The starting antibody Fv covered two adjoining surfaces of the cell division protein ZapA. Its heavy chain (HC) lay along a pair of strands near the N-terminus, while its light chain (LC) reached from the turn between those strands to a helix and the loop beyond it.

ZapA sequence: MSTQAVEIQVLGRILKVNCPTGQEDALREAAKDFDQRLQDLSERTKINNAEQLLMFTGLNICNELHQQRHEQQGNDSNLSNRINALAESLDKALQNQPKR

Starting Fv: VH: EVQLVQSGAEVKKPGSSVKVSCKASGYTFTDHFISWVRQAPGQGLEWMGVISPSTGDTNYAQKFQGRVTITADESTSTAYMELSSLRSEDTAVYYCARASGTNVFNLEYWGQGTLVTVSS VL: NFMLTQPHSVSESPGKTVTISCTRSSGNIGIAPVQWYQQRPGSAPTTVIYENDKRPSGVPDRFSGSIDSSSNSASLTISGLKTEDEADYYCQSGDSRNNDQVFGGGTKLTVL

Backbone model:
């Protein structure tokens, strides 16, 4: 898999990041999202120390990721249970059908 | 030994264009952004735009969008700023400045300036 | 999208301390780092403070920078004022989301 170096900025800090070819736009969008989250946190909290903003925003993103995994695992189990329950109900309905 | 040497003073007529050069030496040209800043006589500093020499990507101040073009030639380690549709208000000293490698706002080294005079 | 406002001029006697303010009109000061440049007549600007409070090599420690979040301003403080400090001083910052860079209007420092 080929990679390309991409320049991004977060709070004016310049980063050169290796990126798989074809994913450059996704990386630029992630950097913009991260930069926006930092600005939003600063505005809400009046924190203007970059190190604190970076640490707190990073923790918030990690927490969101963990919550998404928990929600995905729960949704998959619930969907599987509902599919099994539907299949069982349909099976019973078909067995009890009278012949015409 | 980081040096930014700009082209000489120019006198231009309204409606024409000017292209100022900025030859960089003493560092790896593609490692640092180059900004262009102007200063009208007796006035303050005004940011015009910036280029990444490694990618060619540019950003321009809204005031100059559509009139300014910033380019970089890696083979000669030279950045250029071209301003079109010149007016008398564009009379100014034009500076190129090299940003730090880690912070695009920190303009560490400045060229000597190029006076562009726009008069009839 | 924002402005940096500085006093037009300040003056003080040699040996004294002067503070030059730089107030940001919108967004929190210091998020995009603040620089201070010194410009003597006929010369290009040179950096005296970068990244809010840091001094480049060769800049005396009597130059200091600070951020005050309550007034949304940055300050350049010069103690032990010398006649050679007489110059124009500009603050500068920006917004990384749109790569905007903004200079303050400049402050003429006179040493009397």
């Amino acid at each position: 898999m080929s990679t390309q170096a991409v320049e991004i900025q977060v709070l004016g800090r310049i980063l050169k990041v290796n990126c798989p070819t074809g994913q450059e736009d996704a990386l630029r969008e992630a950097a913009k999202d991260f930069d926006q989250r930092l600005q939003d946190l600063s505005e809400r909290t009046k924190i203007n120390n970059a190190e604190q903003l970076l640490m707190f925003t990073g923790l918030n993103i990690c927490n969101e990721l963990h919550q998404q995994r928990h929600e995905q695992q729960g949704n998959d189990s619930n969907l599987s249970n509902r599919i099994n329950a539907l299949a069982e109900s349909l099976d019973k309905a078909l067995q009890n059908q009278p012949k015409r | 030994e980081v040096q930014l040497v700009q082209s000489g003073a120019e006198v231009k007529k309204p409606g024409s264009s000017v292209k100022v050069s900025c030859k960089a030496s003493g560092y790896t040209f593609t490692d640092h952004f180059i900004s262009w800043v102007r200063q009208a006589p007796g006035q303050g500093l005004e940011w015009m735009g910036v280029i990444s020499p490694s990618t060619g990507d540019t950003n321009y101040a809204q005031k100059f969008q559509g009139r300014v073009t910033i380019t970089a030639d890696e083979s000669t380690s030279t950045a250029y700023m071209e301003l079109s549709s010149l007016r008398s208000e564009d009379t100014a000293v034009y500076y190129c400045a090299r940003a730090s490698g880690t912070n695009v706002f920190n303009l560490e080294y400045w060229g000597q300036g190029t006076l562009v005079t726009v008069s009839s | 999208n924002f402005m940096l406002t500085q006093p037009h001029s300040v003056s003080e006697s040699p040996g004294k301390t002067v503070t030059i303010s730089c107030t940001r009109s919108s967004g929190n000061i210091g998020i995009a780092p603040v620089q201070w440049y010194q410009q003597r007549p006929g010369s290009a600007p040179t950096t005296v403070i970068y990244e809010n409070d840091k001094r480049p090599s060769g800049v005396p420690d009597r130059f200091s920078g600070s951020i005050d979040s309550s007034s949304n301003s940055a300050s350049l403080t010069i103690s032990g004022l010398k006649t050679e400090d007489e110059a124009d001083y500009y603050c500068q910052s920006g917004d990384s989301r749109n790569n905007d860079q903004v200079f303050g209007g400049g402050t003429k420092l006179t040493v009397l």

All structures and binding effects here were inferred by computation, not observed. Numbering is sequential along each chain, and residues without an HC or LC label belong to ZapA.

The first mutant, HC S54->H/HC V104->W, was predicted to bind far worse than the start. HC S54 had hydrogen-bonded to E7, and HC V104 had rested against Q9, G12 and I14 while pairing its backbone with that of G12. The mutant could not be placed reliably on ZapA. Tryptophan may have been too bulky for this close approach, but either substitution could have been responsible.

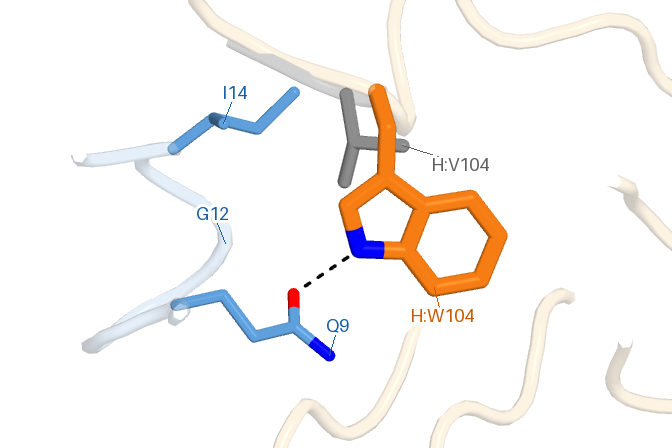
HC V104->W beside ZapA Q9, G12 and I14, with the old side chain gray, the new one orange and target residues blue. Throughout, dashed lines are the polar contacts of just the one model drawn; the text follows the consensus of the predictions, so the two can differ.

LC I31->V/LC P33->N ranked higher and became the best design so far. In CDR-L1, the shorter valine kept isoleucine's packing against N48 and L53 but gave up S42. The proline had only grazed L11, and asparagine found no stable partner in this model. Elsewhere, LC R97 gained a salt bridge to E43. A smaller side chain and a less constrained backbone may have helped the loop settle, though their effects were not separated.

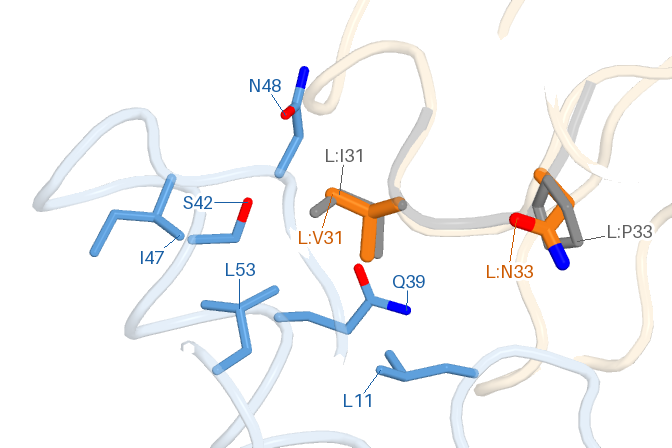
LC I31->V/LC P33->N with ZapA L11, Q39, S42, I47, N48 and L53.

HC S54->L/LC G30->D was predicted to be severely damaging. Leucine removed the hydroxyl that bonded to E7, and aspartate put a charge where glycine had sat lightly against N48. No dependable binding geometry emerged, so the cause remained open.

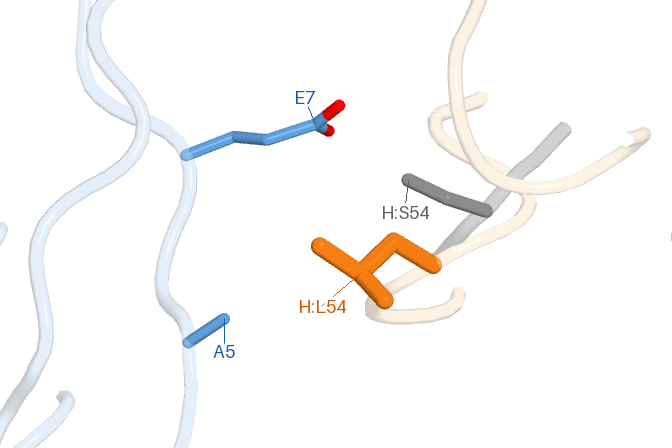
HC S54->L near ZapA A5 and E7.

HC N103->D was expected to enhance affinity and was carried forward. Both side chains made only marginal contact from CDR-H3 to G12 and I14, so the contacts did not explain the gain. The new negative charge may have complemented nearby R13, although no salt bridge appeared.

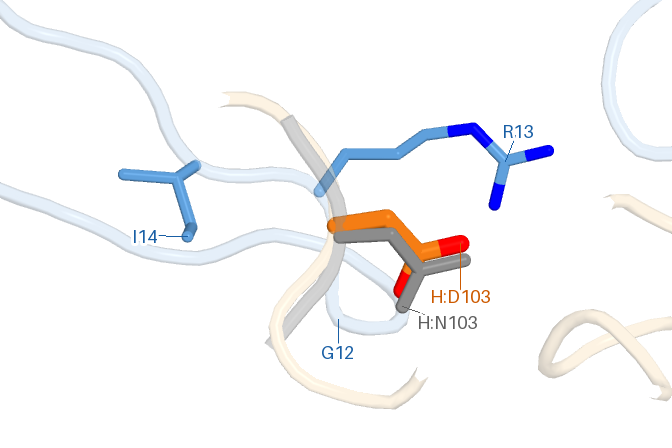
HC N103->D alongside ZapA G12, R13 and I14.

With HC F105->N, predicted affinity was lower than for the best design so far. The phenyl ring had covered G12, which asparagine hardly reached. LC S96 also lost its hydrogen bond to the L11 backbone, while LC R97 gained a salt bridge to D40. Glycine leaves its backbone exposed, and a broad, flat ring probably suited that surface better than a small amide.

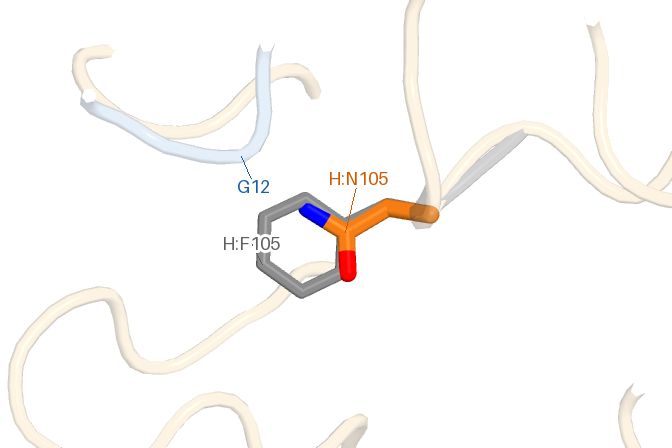
HC F105->N at ZapA G12, with the old binder superimposed on the new pose.

HC S54->H/LC I29->S ranked far lower. The replaced serine had bonded to E7, and the LC I29 backbone to N48, but the mutant gave no trustworthy complex for comparison. Histidine may have fitted poorly beside E7, or losing isoleucine may have loosened CDR-L1.

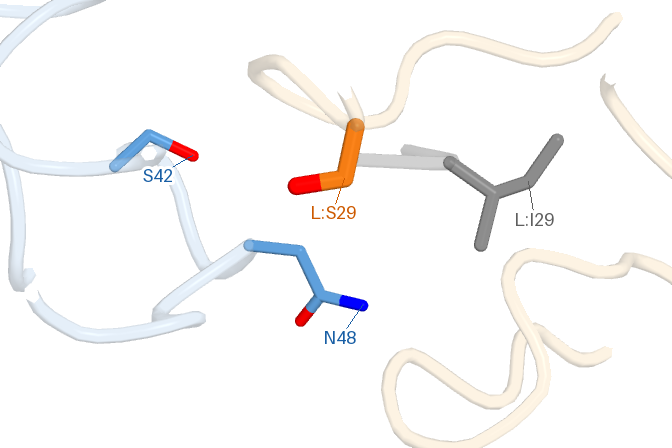
LC I29->S near ZapA S42 and N48, with the mutant superimposed on the earlier design's pose.

HC S54->L/LC A32->V was predicted to bind better, and both substitutions were kept. Leucine exchanged the hydrogen bond to E7 for packing against it, plausibly using glutamate's nonpolar stem. LC A32 had brushed L11, and valine extended that light contact to R13 and Q39, while LC S96 lost its bond to the L11 backbone. Neither substitution could be credited alone. However, leucine's acceptance here suggested that LC G30->D had been the main liability in the earlier pairing.

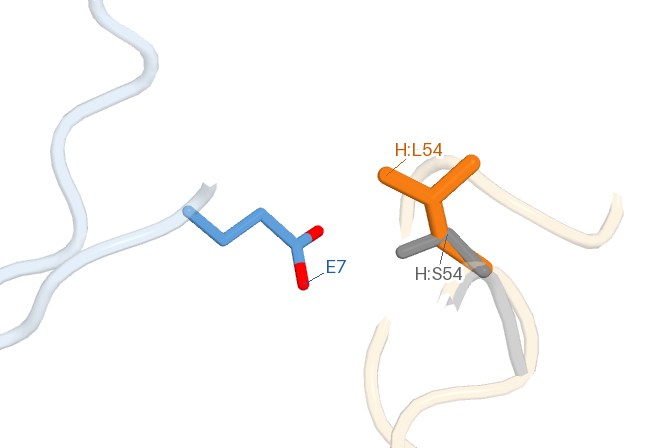
HC S54->L at ZapA E7, with the old binder overlaid on the new pose.

HC F33->Y/HC G101->A was predicted to be tolerated, with no clear gain, and was not adopted. Tyrosine preserved the ring's packing against E7 and I14 and added hydrogen bonds to E7 and Q9. Alanine, like glycine, only skimmed I14. The new bonds may have merely repaid the cost of stripping water from the polar groups.

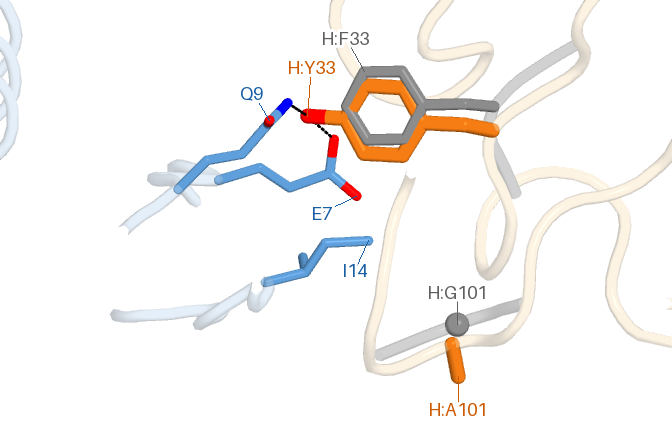
HC F33->Y/HC G101->A with ZapA E7, Q9 and I14.

HC P53->A left predicted affinity about the same, and the proline stayed. Neither residue engaged ZapA consistently, and CDR-H2 apparently did not depend on proline's rigidity.

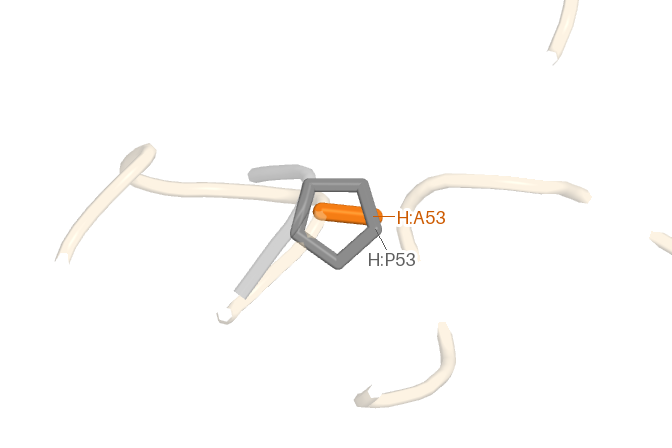
HC P53->A, with no ZapA residue close enough to draw.

HC T55->S/LC N99->K was predicted to be advantageous and became the best design so far. Serine remained at the fringe of E7, as threonine had been. LC N99, which hydrogen-bonded to Q9 in the starting design, had by now almost lost touch with it, whereas lysine packed against it. The longer reach from CDR-L3 offered a plausible explanation, though lysine was not tested alone.

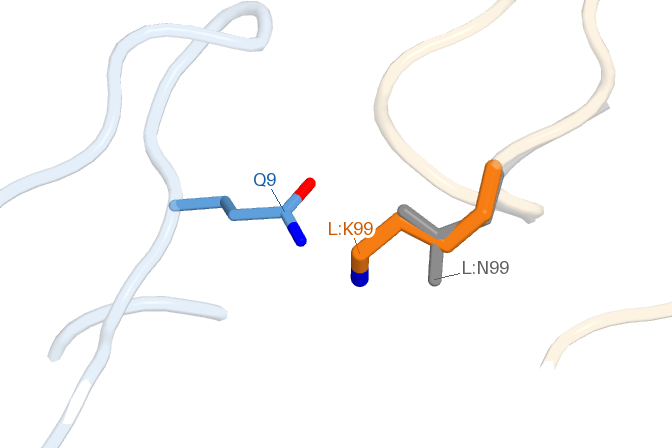
LC N99->K beside ZapA Q9.

HC S52->G/LC V32->K was expected to reduce affinity sharply. Glycine gave up serine's hydrogen bond to E7. Lysine pressed on L11 more than valine had, but LC S96 lost both its L11 packing and its bond to D35, and the LC V31 backbone lost a bond to R13. New salt bridges, from HC D57 to R28 and LC R97 to D40, did not compensate. Weaker anchoring at E7 and a long cation near R13 could each have disturbed the fit.

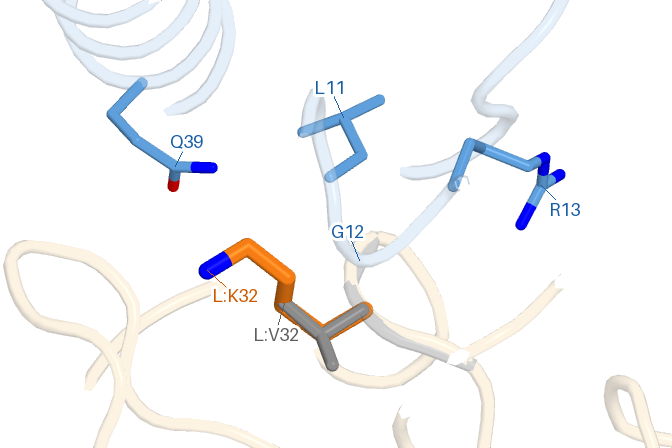
LC V32->K among ZapA L11, G12, R13 and Q39.

For HC D103->T/LC N28->H, predicted affinity was much lower. Threonine gained a hydrogen bond to the G12 backbone but removed the charge favored earlier. Histidine kept asparagine's bond to the S42 backbone, lost the one to its side chain, bonded to the T45 backbone and lay against S42, K46 and N48. Meanwhile, HC V104 came away from I14, and the backbone bonds from LC I29 to N48 and LC V31 to R13 disappeared. The new contacts seemed to come at the expense of more useful ones.

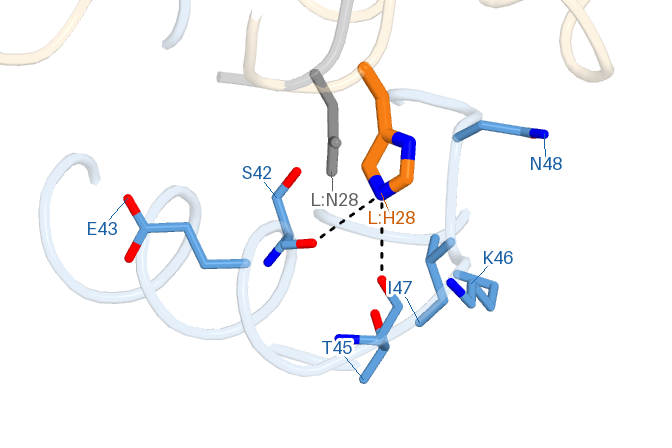
LC N28->H with ZapA S42, E43, T45, K46, I47 and N48.

HC V104->N was predicted to bind worse. Asparagine retained the backbone pairing with G12 and the packing against Q9 and I14, and even added a hydrogen bond to Q9, but it no longer packed against G12. Valine's compact, nonpolar, strand-favoring side chain probably suited this site better than an amide that had to shed water.

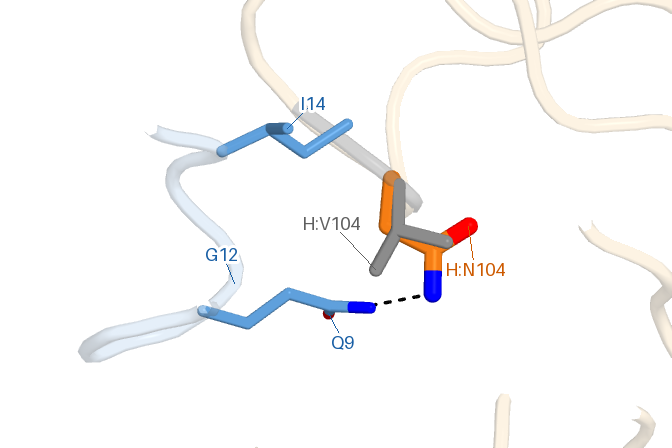
HC V104->N against ZapA Q9, G12 and I14.

LC V31->I/LC R97->Y ranked lower. Isoleucine kept valine's contacts with L11, N48 and L53 and added N49, but the backbone bond to R13 was lost. Tyrosine lay against K32 and Q36, whereas arginine had lain against Q39. Bonds from LC I29 to N48 and LC S96 to Q39 also went, suggesting that extra bulk at either site had shifted the light chain.

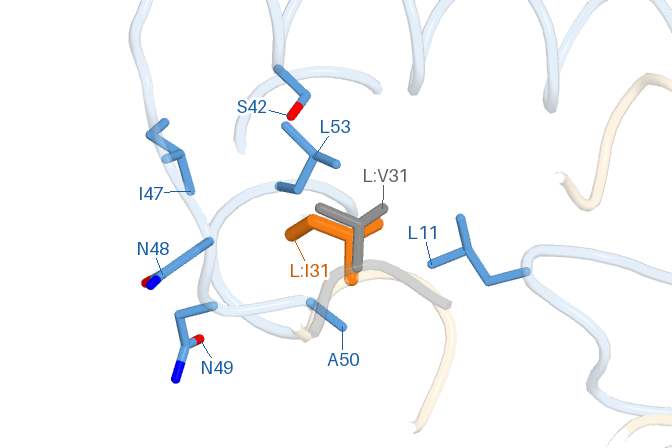
LC V31->I near ZapA L11, N48, N49 and L53.

HC F33->K/HC L54->H was predicted to be damaging. Lysine formed a salt bridge with E7 but sacrificed the ring's packing against E7 and I14, and histidine did not maintain leucine's contact with E7. The HC S52 bond to E7 and the LC K99 packing against Q9 were lost too. Pairing the charge apparently could not replace close coverage of the strands.

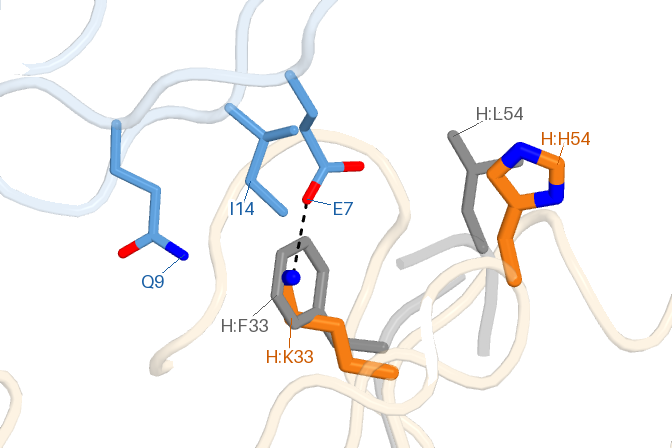
HC F33->K/HC L54->H with ZapA E7, Q9 and I14.

HC S100->F/HC V104->N ranked far lower than the best design so far. Asparagine made the same contacts as it had alone, while phenylalanine lost even serine's faint contact with I14. LC V31 lost its L11 packing and its backbone bond to R13. Because the drop exceeded that for HC V104->N alone, phenylalanine seemed to add its own penalty, perhaps by distorting CDR-H3.

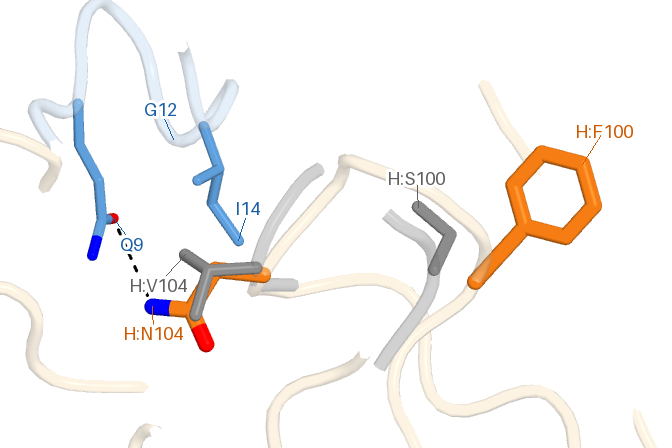
HC S100->F/HC V104->N near ZapA Q9, G12 and I14.

HC L54->S/HC G101->E was predicted to bind about equally well and was not kept. Serine restored the hydrogen bond to E7 in place of leucine's packing, and glutamate stayed as peripheral to I14 as glycine had. Unless the two effects cancelled, either way of meeting E7 appeared acceptable.

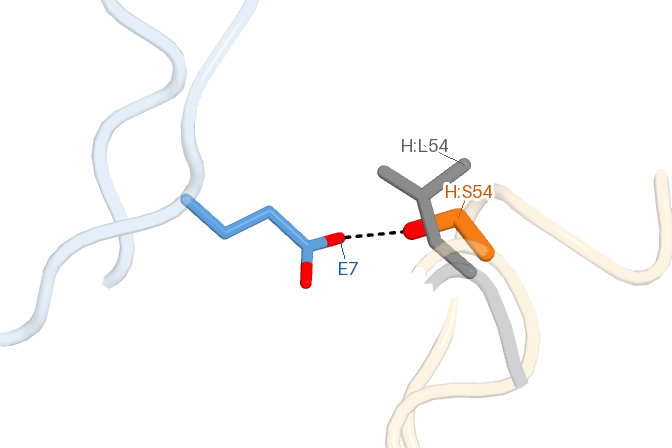
HC L54->S at ZapA E7.

LC N33->D/LC R97->Q ranked about level, leaving the best design so far unchanged. LC N33 had by this stage acquired a hydrogen bond to R13, which aspartate turned into a salt bridge. Glutamine left Q39 to pack against D35 and Q36, bonding to D35 and the K32 backbone. Loss of the LC V31 backbone bond to R13 may have offset these gains.

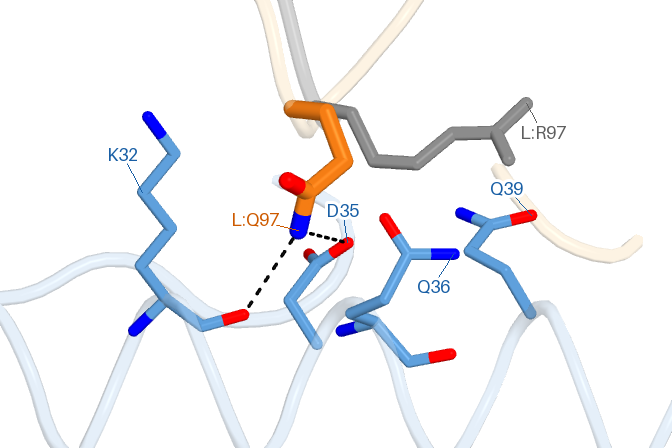
LC R97->Q beside ZapA K32, D35, Q36 and Q39.

The best design overall carried HC S54->L/HC T55->S/HC N103->D and LC I31->V/LC A32->V/LC P33->N/LC N99->K. It was predicted to bind far better than the start, and its interface was modelled with confidence.

Final Fv: VH: EVQLVQSGAEVKKPGSSVKVSCKASGYTFTDHFISWVRQAPGQGLEWMGVISPLSGDTNYAQKFQGRVTITADESTSTAYMELSSLRSEDTAVYYCARASGTDVFNLEYWGQGTLVTVSS VL: NFMLTQPHSVSESPGKTVTISCTRSSGNIGVVNVQWYQQRPGSAPTTVIYENDKRPSGVPDRFSGSIDSSSNSASLTISGLKTEDEADYYCQSGDSRNKDQVFGGGTKLTVL

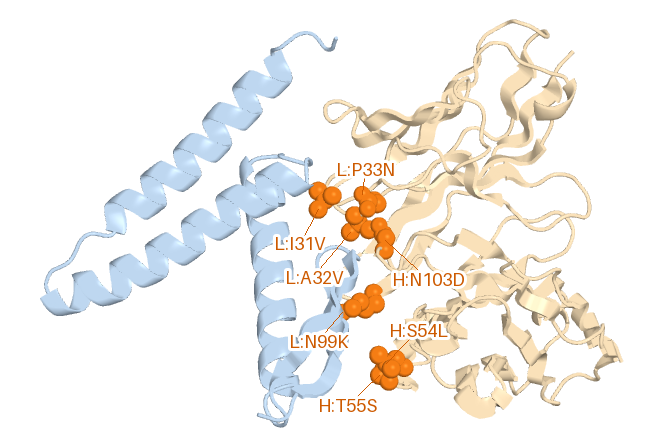
The whole final complex, with ZapA pale blue, the Fv pale orange and side chains that differ from the start as orange spheres.

On the ZapA strands, the predictions favored backbone pairing surrounded by nonpolar packing. HC T102 and HC V104 paired with I14 and G12, and both the compact HC V104 and the aromatic HC F105 were preferred to asparagine. Around E7, the favored set was an aromatic ring at HC 33, serine at HC 52 and leucine or serine at HC 54. HC D31 met K16 in a salt bridge, and aspartate was preferred at HC 103 despite little direct contact.

On the light-chain side, the predictions favored a design with small hydrophobic residues at LC 31 and LC 32, the former fitting against L11, N48 and L53. Hydrogen bonds ran from LC N28 to S42, the LC I29 backbone to N48, LC N33 and the LC V31 backbone to R13, and LC S96 to D35 and Q39. The long side chains of LC R97 and LC K99 reached Q39 and Q9.

The predictions disfavored mutants with histidine at HC 54 or LC 28, large rings at HC 100 or HC 104, or charges at HC 33, LC 30 or LC 32, although each was tested only alongside another substitution. Extra hydrogen bonds and salt bridges did not reliably raise predicted affinity, especially when existing packing or backbone bonds were lost in exchange.